The starting design is a 79-residue, three-helix minibinder aimed at a helix-turn-helix transcriptional regulator from Actinomycetes.

Target: MARLLPQDARGILRARTGLERFQVERIAPPDELAPFVEFFWVLHWDLRGRPAHRQKVLTRPNVHMTFTNYWTGKRTRGRIVGVVRDEFVEEIADDGRVVGAGFRPGGFRPFAGGPVSALTGRFAGVDELFGAAGLALAGEIFATDGADDAVARLVAFLTGLRPEADPSIERAAEIVERIAALPALVRVDELGADVGLSARGLQRLFHEYVGIGPKWVIRRYRMLEAAARAEEGTPVDWAGLAAELGYTDQAHFTHDFTAAVGTPPARYAREAGARAGPDDGPEGGAGGGTGKIDA

Starting design: SPEKVTLEELREAVRAYRRGEPGSADRALRFAVQFLNGALAARDEAKRSGEMSDEQVEAKFAEPIEVALMAIFEVLYSS

The predicted pose of the binder on its target:
């Protein structure tokens, strides 16, 4: 028998009749984990009776620890999601729940047991880093009734590992934030001059704490900047933007944008500007109307 | 009950998030979830009405669902 009380007795999901098919929360870390964790998150979805969705995810340079219960009660999994270099696609099908910790750039280092770069491009099982206790945590999380209790179990686990504060964590996070704030800094040596580190010093810090080199991080934030400009609804001079972001030609920019975002820049801008409703004609800066989404 | 989120409102919330505006991550996430749940409810009603085939319903709602899911996972897999 379930060891949990009925959900009505817990006060969570009081609106189960008419329950939304997607529920998401972001939960701030407690003070003791704030140096390492940016936020905790809980996702629940119910798409039973619907086709699966394969969803491309535009990622940032951070590590996640995620616990997933697929197909309600069928399988429970705990993973470390390293920095994703390439296309990251989530499959959303049937029903599921995720409880996750999004780490600050550099914040996973105290838990990693080595350079964070060893996790890049990988989904490592929690048992690889934390053994049987990591496996058991997945069961503990999904025995709870709601987001707060699930996150509390993850918080207790991370706190119990007794992570130590490290000035290099703050250094790495500050430098990544600076890259995000200054899209005109497109060269690693310029970044190094700005933050007082040699190119080699930056490479070592990023390898150890961020998990991927500073050039890749610069490029990723430039892609995010390009995507943001495309979303503004004004015509984009793609050749000019590519040059501003440090590309020698538009074709190289287009390739990198498509790899990161999943859609070529011009099509992305048209689709981002598209509107549902009575506007049937292609007019002004927005591209054509809503159309079929090509895979 | 609150007013439904439009596609334009969701897209503006995502733009604010990508610009790094304060509080924008939580707003973008909230709007994307509201829009998605609205799209899913509308899809369910279209299927119940029987006025369209399953394929037609899927084609009509695929893009709204994808736009919302993209926004949700972009916020969740960022820092």

The binder's second and third helices lie across the target's strands, with Leu36 on the target's Phe22, Phe73 against its Val57 and Ile92, and Tyr77 against its Trp41 and Phe88. The first helix reaches the target's Arg60 and Glu231. All structures and binding changes here are computed by a structure prediction model, not measured.

## R19E+I65V+L69S+L76I

In the binder, Arg19 grazes the target's Glu232 and Ile65 its His53. Leu69 packs against the target's Phe22, His53 and Gln55, and Leu76 against its Val24 and Trp41.

The model expects binding to fall. Ser69 trades packing for hydrogen bonds to His53 and Gln55, Ile76 loses Val24, and Glu19 brings like charge near Glu232. Any of these could contribute.

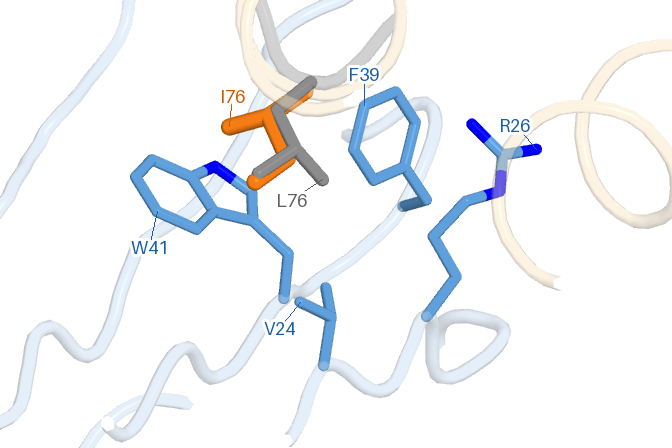
L76I beside the target's Val24 and Trp41, with the old side chain gray, the new one orange and target residues blue. These views use one predicted model apiece and draw its polar contacts as dashes; a bond that most other predictions lack is treated as absent in the text.

## D26L

The binder's Asp26 forms a salt bridge with the target's Arg26.

This mutant is modelled as a far weaker binder. Leu26 rests against the arginine but cannot pair with its charge, and the pose shifts. The salt bridge probably helps hold the binder in place.

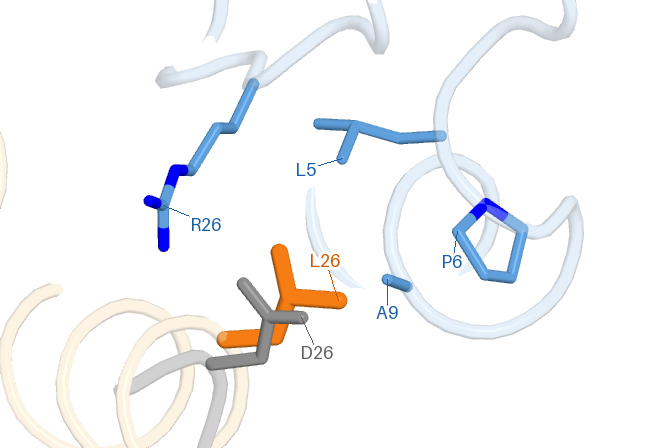
D26L beside the target's Arg26.

## E8D+A25N+D26Q+E58D

Alongside Asp26's salt bridge, the binder's Ala25 brushes the target's Arg26 and Glu8 its Arg275. Glu58 has no lasting contact.

Predicted binding drops sharply. Gln26 makes no stable contact and the pose moves. Losing the acid is again a plausible cause, though the other replacements may share responsibility.

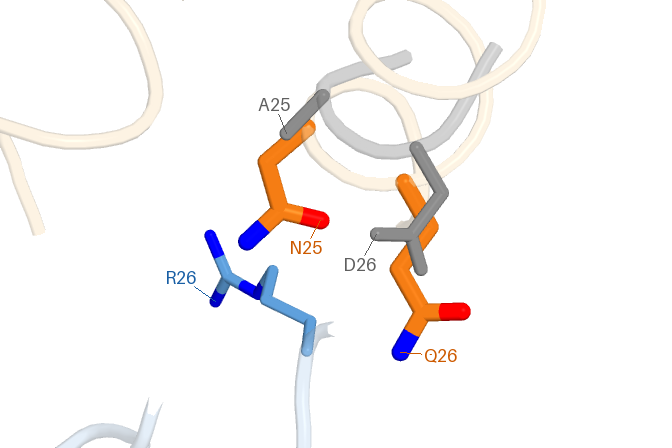
D26Q and A25N near the target's Arg26.

## L29Q+V33I+F73W+S78Q

The binder's Leu29 and Val33 cover the target's Val24, with Leu29 also on its Arg26. Phe73 sits among the target's Leu43, Gln55, Val57, Glu90 and Ile92, and Ser78 meets its Arg60.

The prediction classes this mutant as strongly affinity-reducing, and the model cannot place it reliably. Tryptophan may crowd its site, or Gln29 may spoil a nonpolar contact, but the effects cannot be separated.

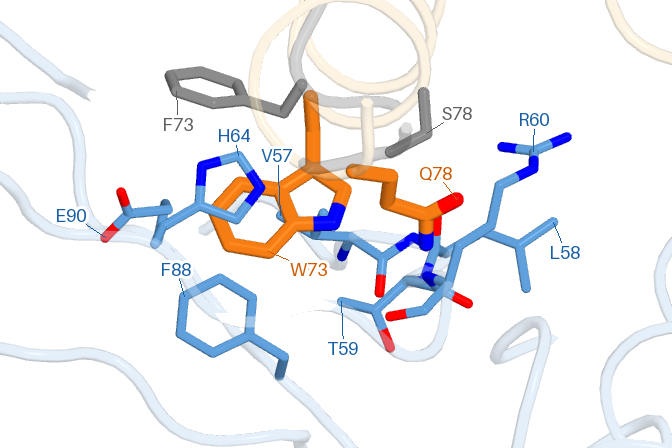
F73W and S78Q, laid onto the earlier pose, near the target's Val57, Arg60 and Glu90.

## R18K

The binder's Arg18 makes a salt bridge to the target's Glu231 and a hydrogen bond to its Tyr268.

In the model, the mutant binds about as well as the parent sequence. Lys18 loses the hydrogen bond but keeps the salt bridge and touches the target's Ala228, in a shifted pose. Either basic side chain seems adequate, and the parent sequence stays.

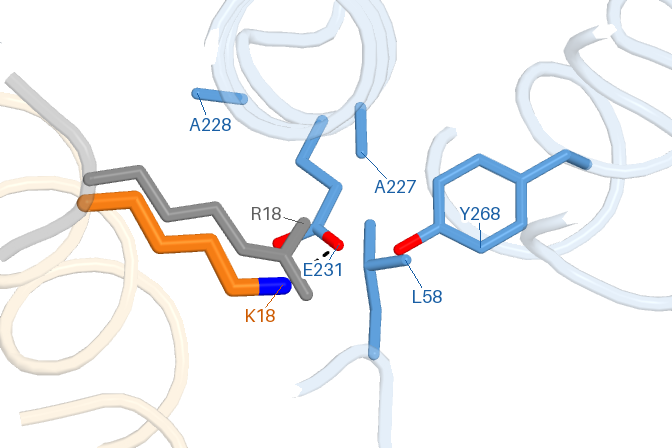
R18K near the target's Ala228, Glu231 and Tyr268.

## L29A

The binder's Leu29 lies over the target's Val24 and Arg26.

Binding is expected to weaken. Ala29 hardly reaches either residue, and the binder's Leu40 loses the target's Leu47. A methyl group is probably too small to cover this surface.

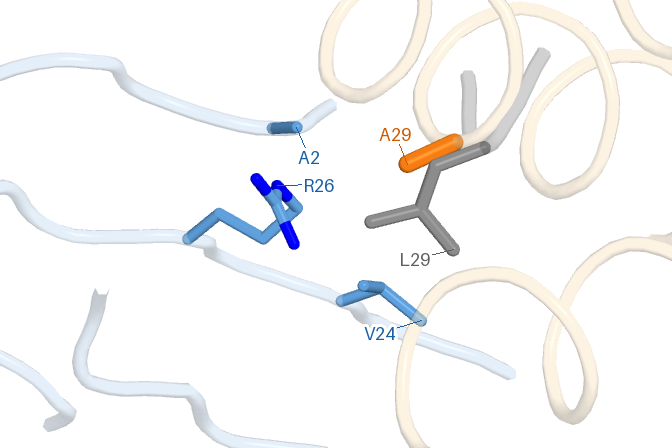
L29A beside the target's Val24 and Arg26.

## R43L

The binder's Arg43 presses against the target's Arg50, putting two positive charges together.

Modelled in complex, this mutant appears to bind more strongly. Leucine keeps the packing, while the binder's Glu58 now meets Arg50 and its Lys47 hydrogen-bonds to the backbone of the target's Gly49. Relief of charge repulsion is the likely reason. R43L joins the parent sequence.

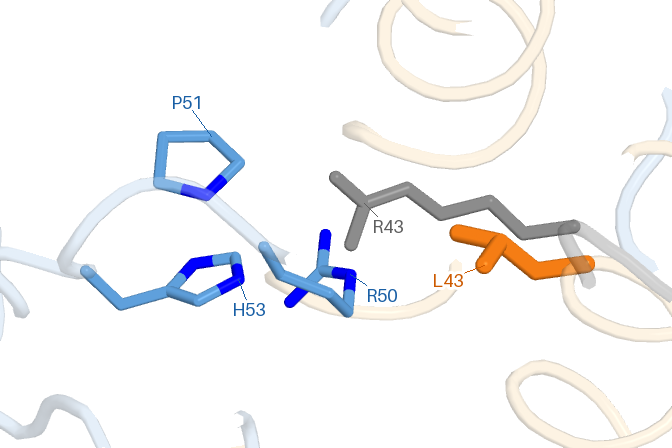
R43L beside the target's Arg50.

## R18M+A59P+L69R+L76I

The binder's Arg18 now rests on the target's Ala228, and Ala59 skims its Ala286. Leu69 and Leu76 still pack on the target's strands, against Phe22 and Trp41 among others.

Predicted binding falls steeply, and no dependable pose emerges. Proline may disrupt the third helix, and Arg69 would put a charge into a packed site, but neither is tested alone.

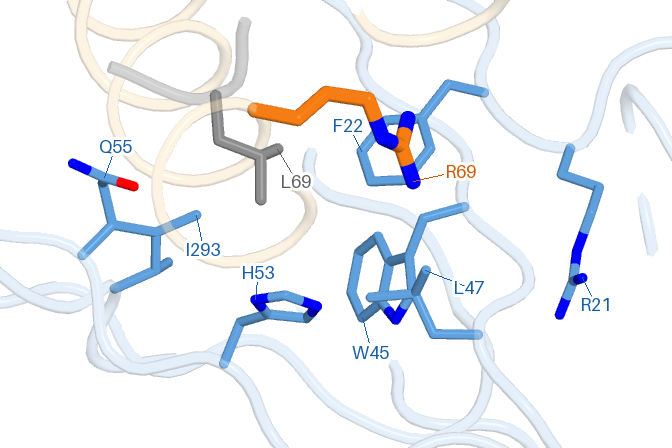
L69R, laid onto the earlier pose, near the target's Phe22, His53 and Gln55.

## V33E+N37Y+L43N+E58A

The binder's Val33 touches the target's Val24, while Asn37 hydrogen-bonds to the backbone of its Arg21 and Phe22. Leu43 and Glu58 both meet the target's Arg50, Glu58 through a salt bridge.

The model classes this mutant as strongly affinity-reducing. Asn43 hydrogen-bonds to Arg50, but Tyr37 loses the backbone bonds, Glu33 makes only glancing contact and Ala58 gives up the salt bridge. These losses may together explain the altered pose and the decline.

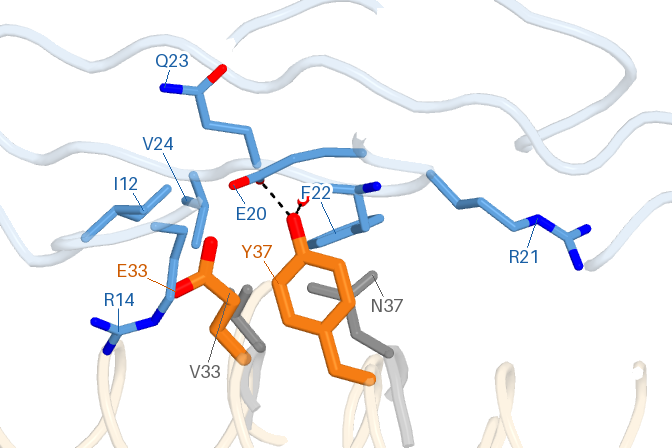
N37Y and V33E near the target's Glu20, Arg21, Phe22 and Val24.

## I72L

The binder's Ile72 only grazes the target's Val24.

The mutant looks far worse than the parent sequence in predicted binding, with no trustworthy pose. The old residue's light contact does not explain so large an effect.

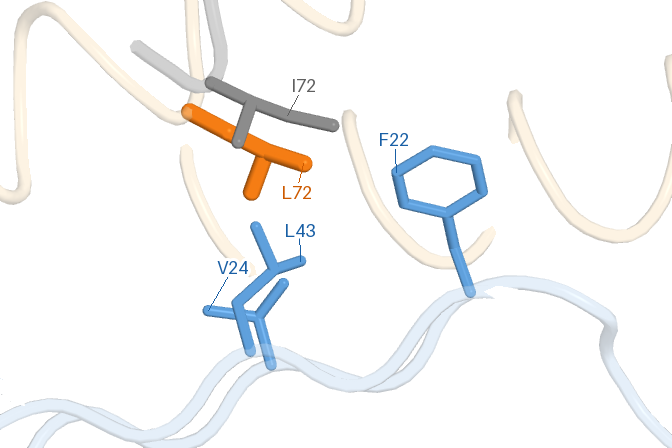
I72L, laid onto the earlier pose, near the target's Phe22, Val24 and Leu43.

## F73L

The binder's Phe73 packs against the target's Leu43, Val57, Glu90 and Ile92.

The model expects binding to hold. In a shifted pose, Leu73 keeps Val57 and Ile92 and touches the target's Gln55, suggesting that an aromatic ring is not essential. The parent sequence retains Phe73.

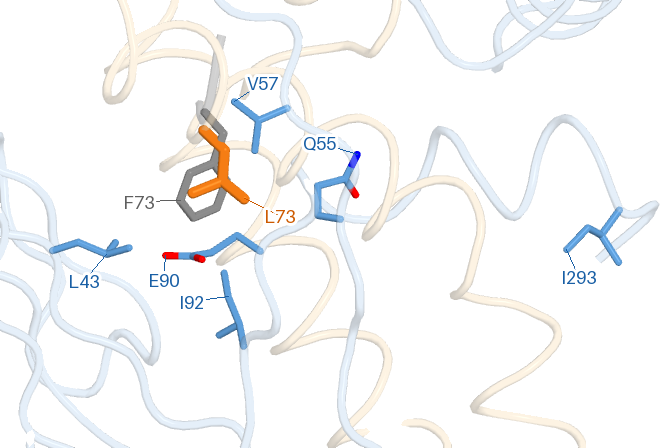
F73L among the target's Gln55, Val57 and Ile92.

## P2E

Pro2, near the binder's N-terminus, has no persistent contact with the target.

As modelled, the mutant binds much as before. Glu2 also stays clear of the interface, which probably explains the tolerance. It is not carried forward.

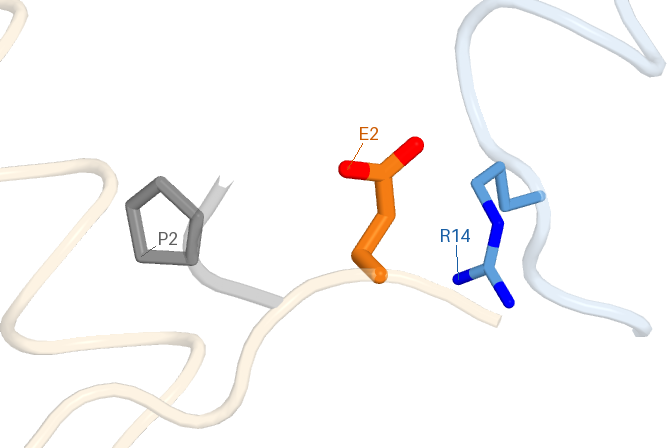
P2E, with the old binder laid onto the new pose and the target's Arg14 drawn.

## Q34R+A68G+M70S+I72L

The binder's Gln34 and Ala68 make no regular target contact. Met70 brushes the target's Gln55 and Tyr268, and Ile72 its Val24.

Predicted binding goes up. Leu72 packs against the target's Phe22 and Leu43, and the binder's Val33 also gains Phe22. Arg34 and Gly68 remain off the interface, and Ser70 touches it only lightly. Fuller packing may help, but I72L alone fared badly, so any benefit from it seems to depend on its companions. All four enter the parent sequence.

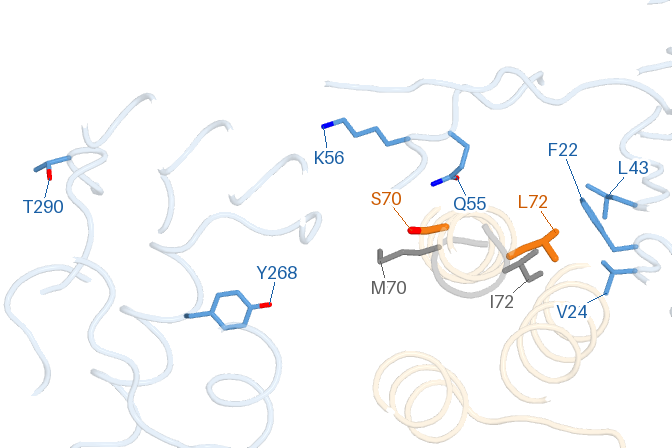
I72L and M70S near the target's Phe22, Leu43, Gln55 and Lys56.

## L43Q

The binder's Leu43 rests against the target's Arg50.

The model classes this mutant as affinity-neutral. Gln43 hydrogen-bonds to Arg50, whose salt bridge passes from the binder's Glu58 to its Asp44. This supports the inference that removing the positive charge matters more than adding a nonpolar group. Leu43 stays.

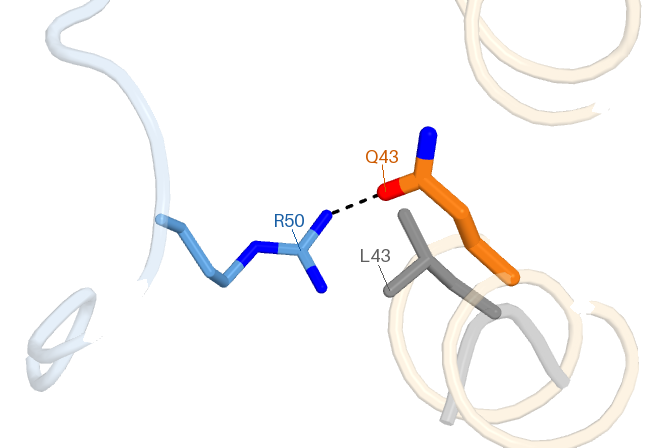
L43Q beside the target's Arg50.

## What the target wants

The best design carries Q34R+R43L+A68G+M70S+I72L and is predicted to bind better than the start.

Final design: SPEKVTLEELREAVRAYRRGEPGSADRALRFAVRFLNGALAALDEAKRSGEMSDEQVEAKFAEPIEVGLSALFEVLYSS

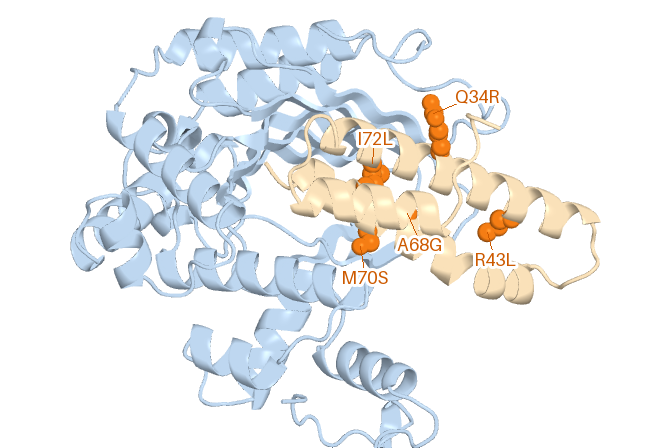
The final complex, with the target pale blue, the binder pale orange and side chains that differ from the start as orange spheres.

The predictions favor nonpolar cover for the target's strands, supplied by the binder's Leu29, Val33, Leu36, Leu40, Leu69 and Leu76, with phenylalanine or leucine at 73. Leu72 is favored only alongside its accompanying replacements. The binder's Asn37 bonds to the target's backbone and its Tyr77 to Glu90, though neither is tested alone.

Around this patch, the predictions favor an acid at binder position 26 for the target's Arg26, and an uncharged leucine or glutamine at 43 beside its Arg50. They argue against restoring arginine at 43 or shrinking Leu29 to alanine and, less certainly, against polar or charged side chains at 33 and 69.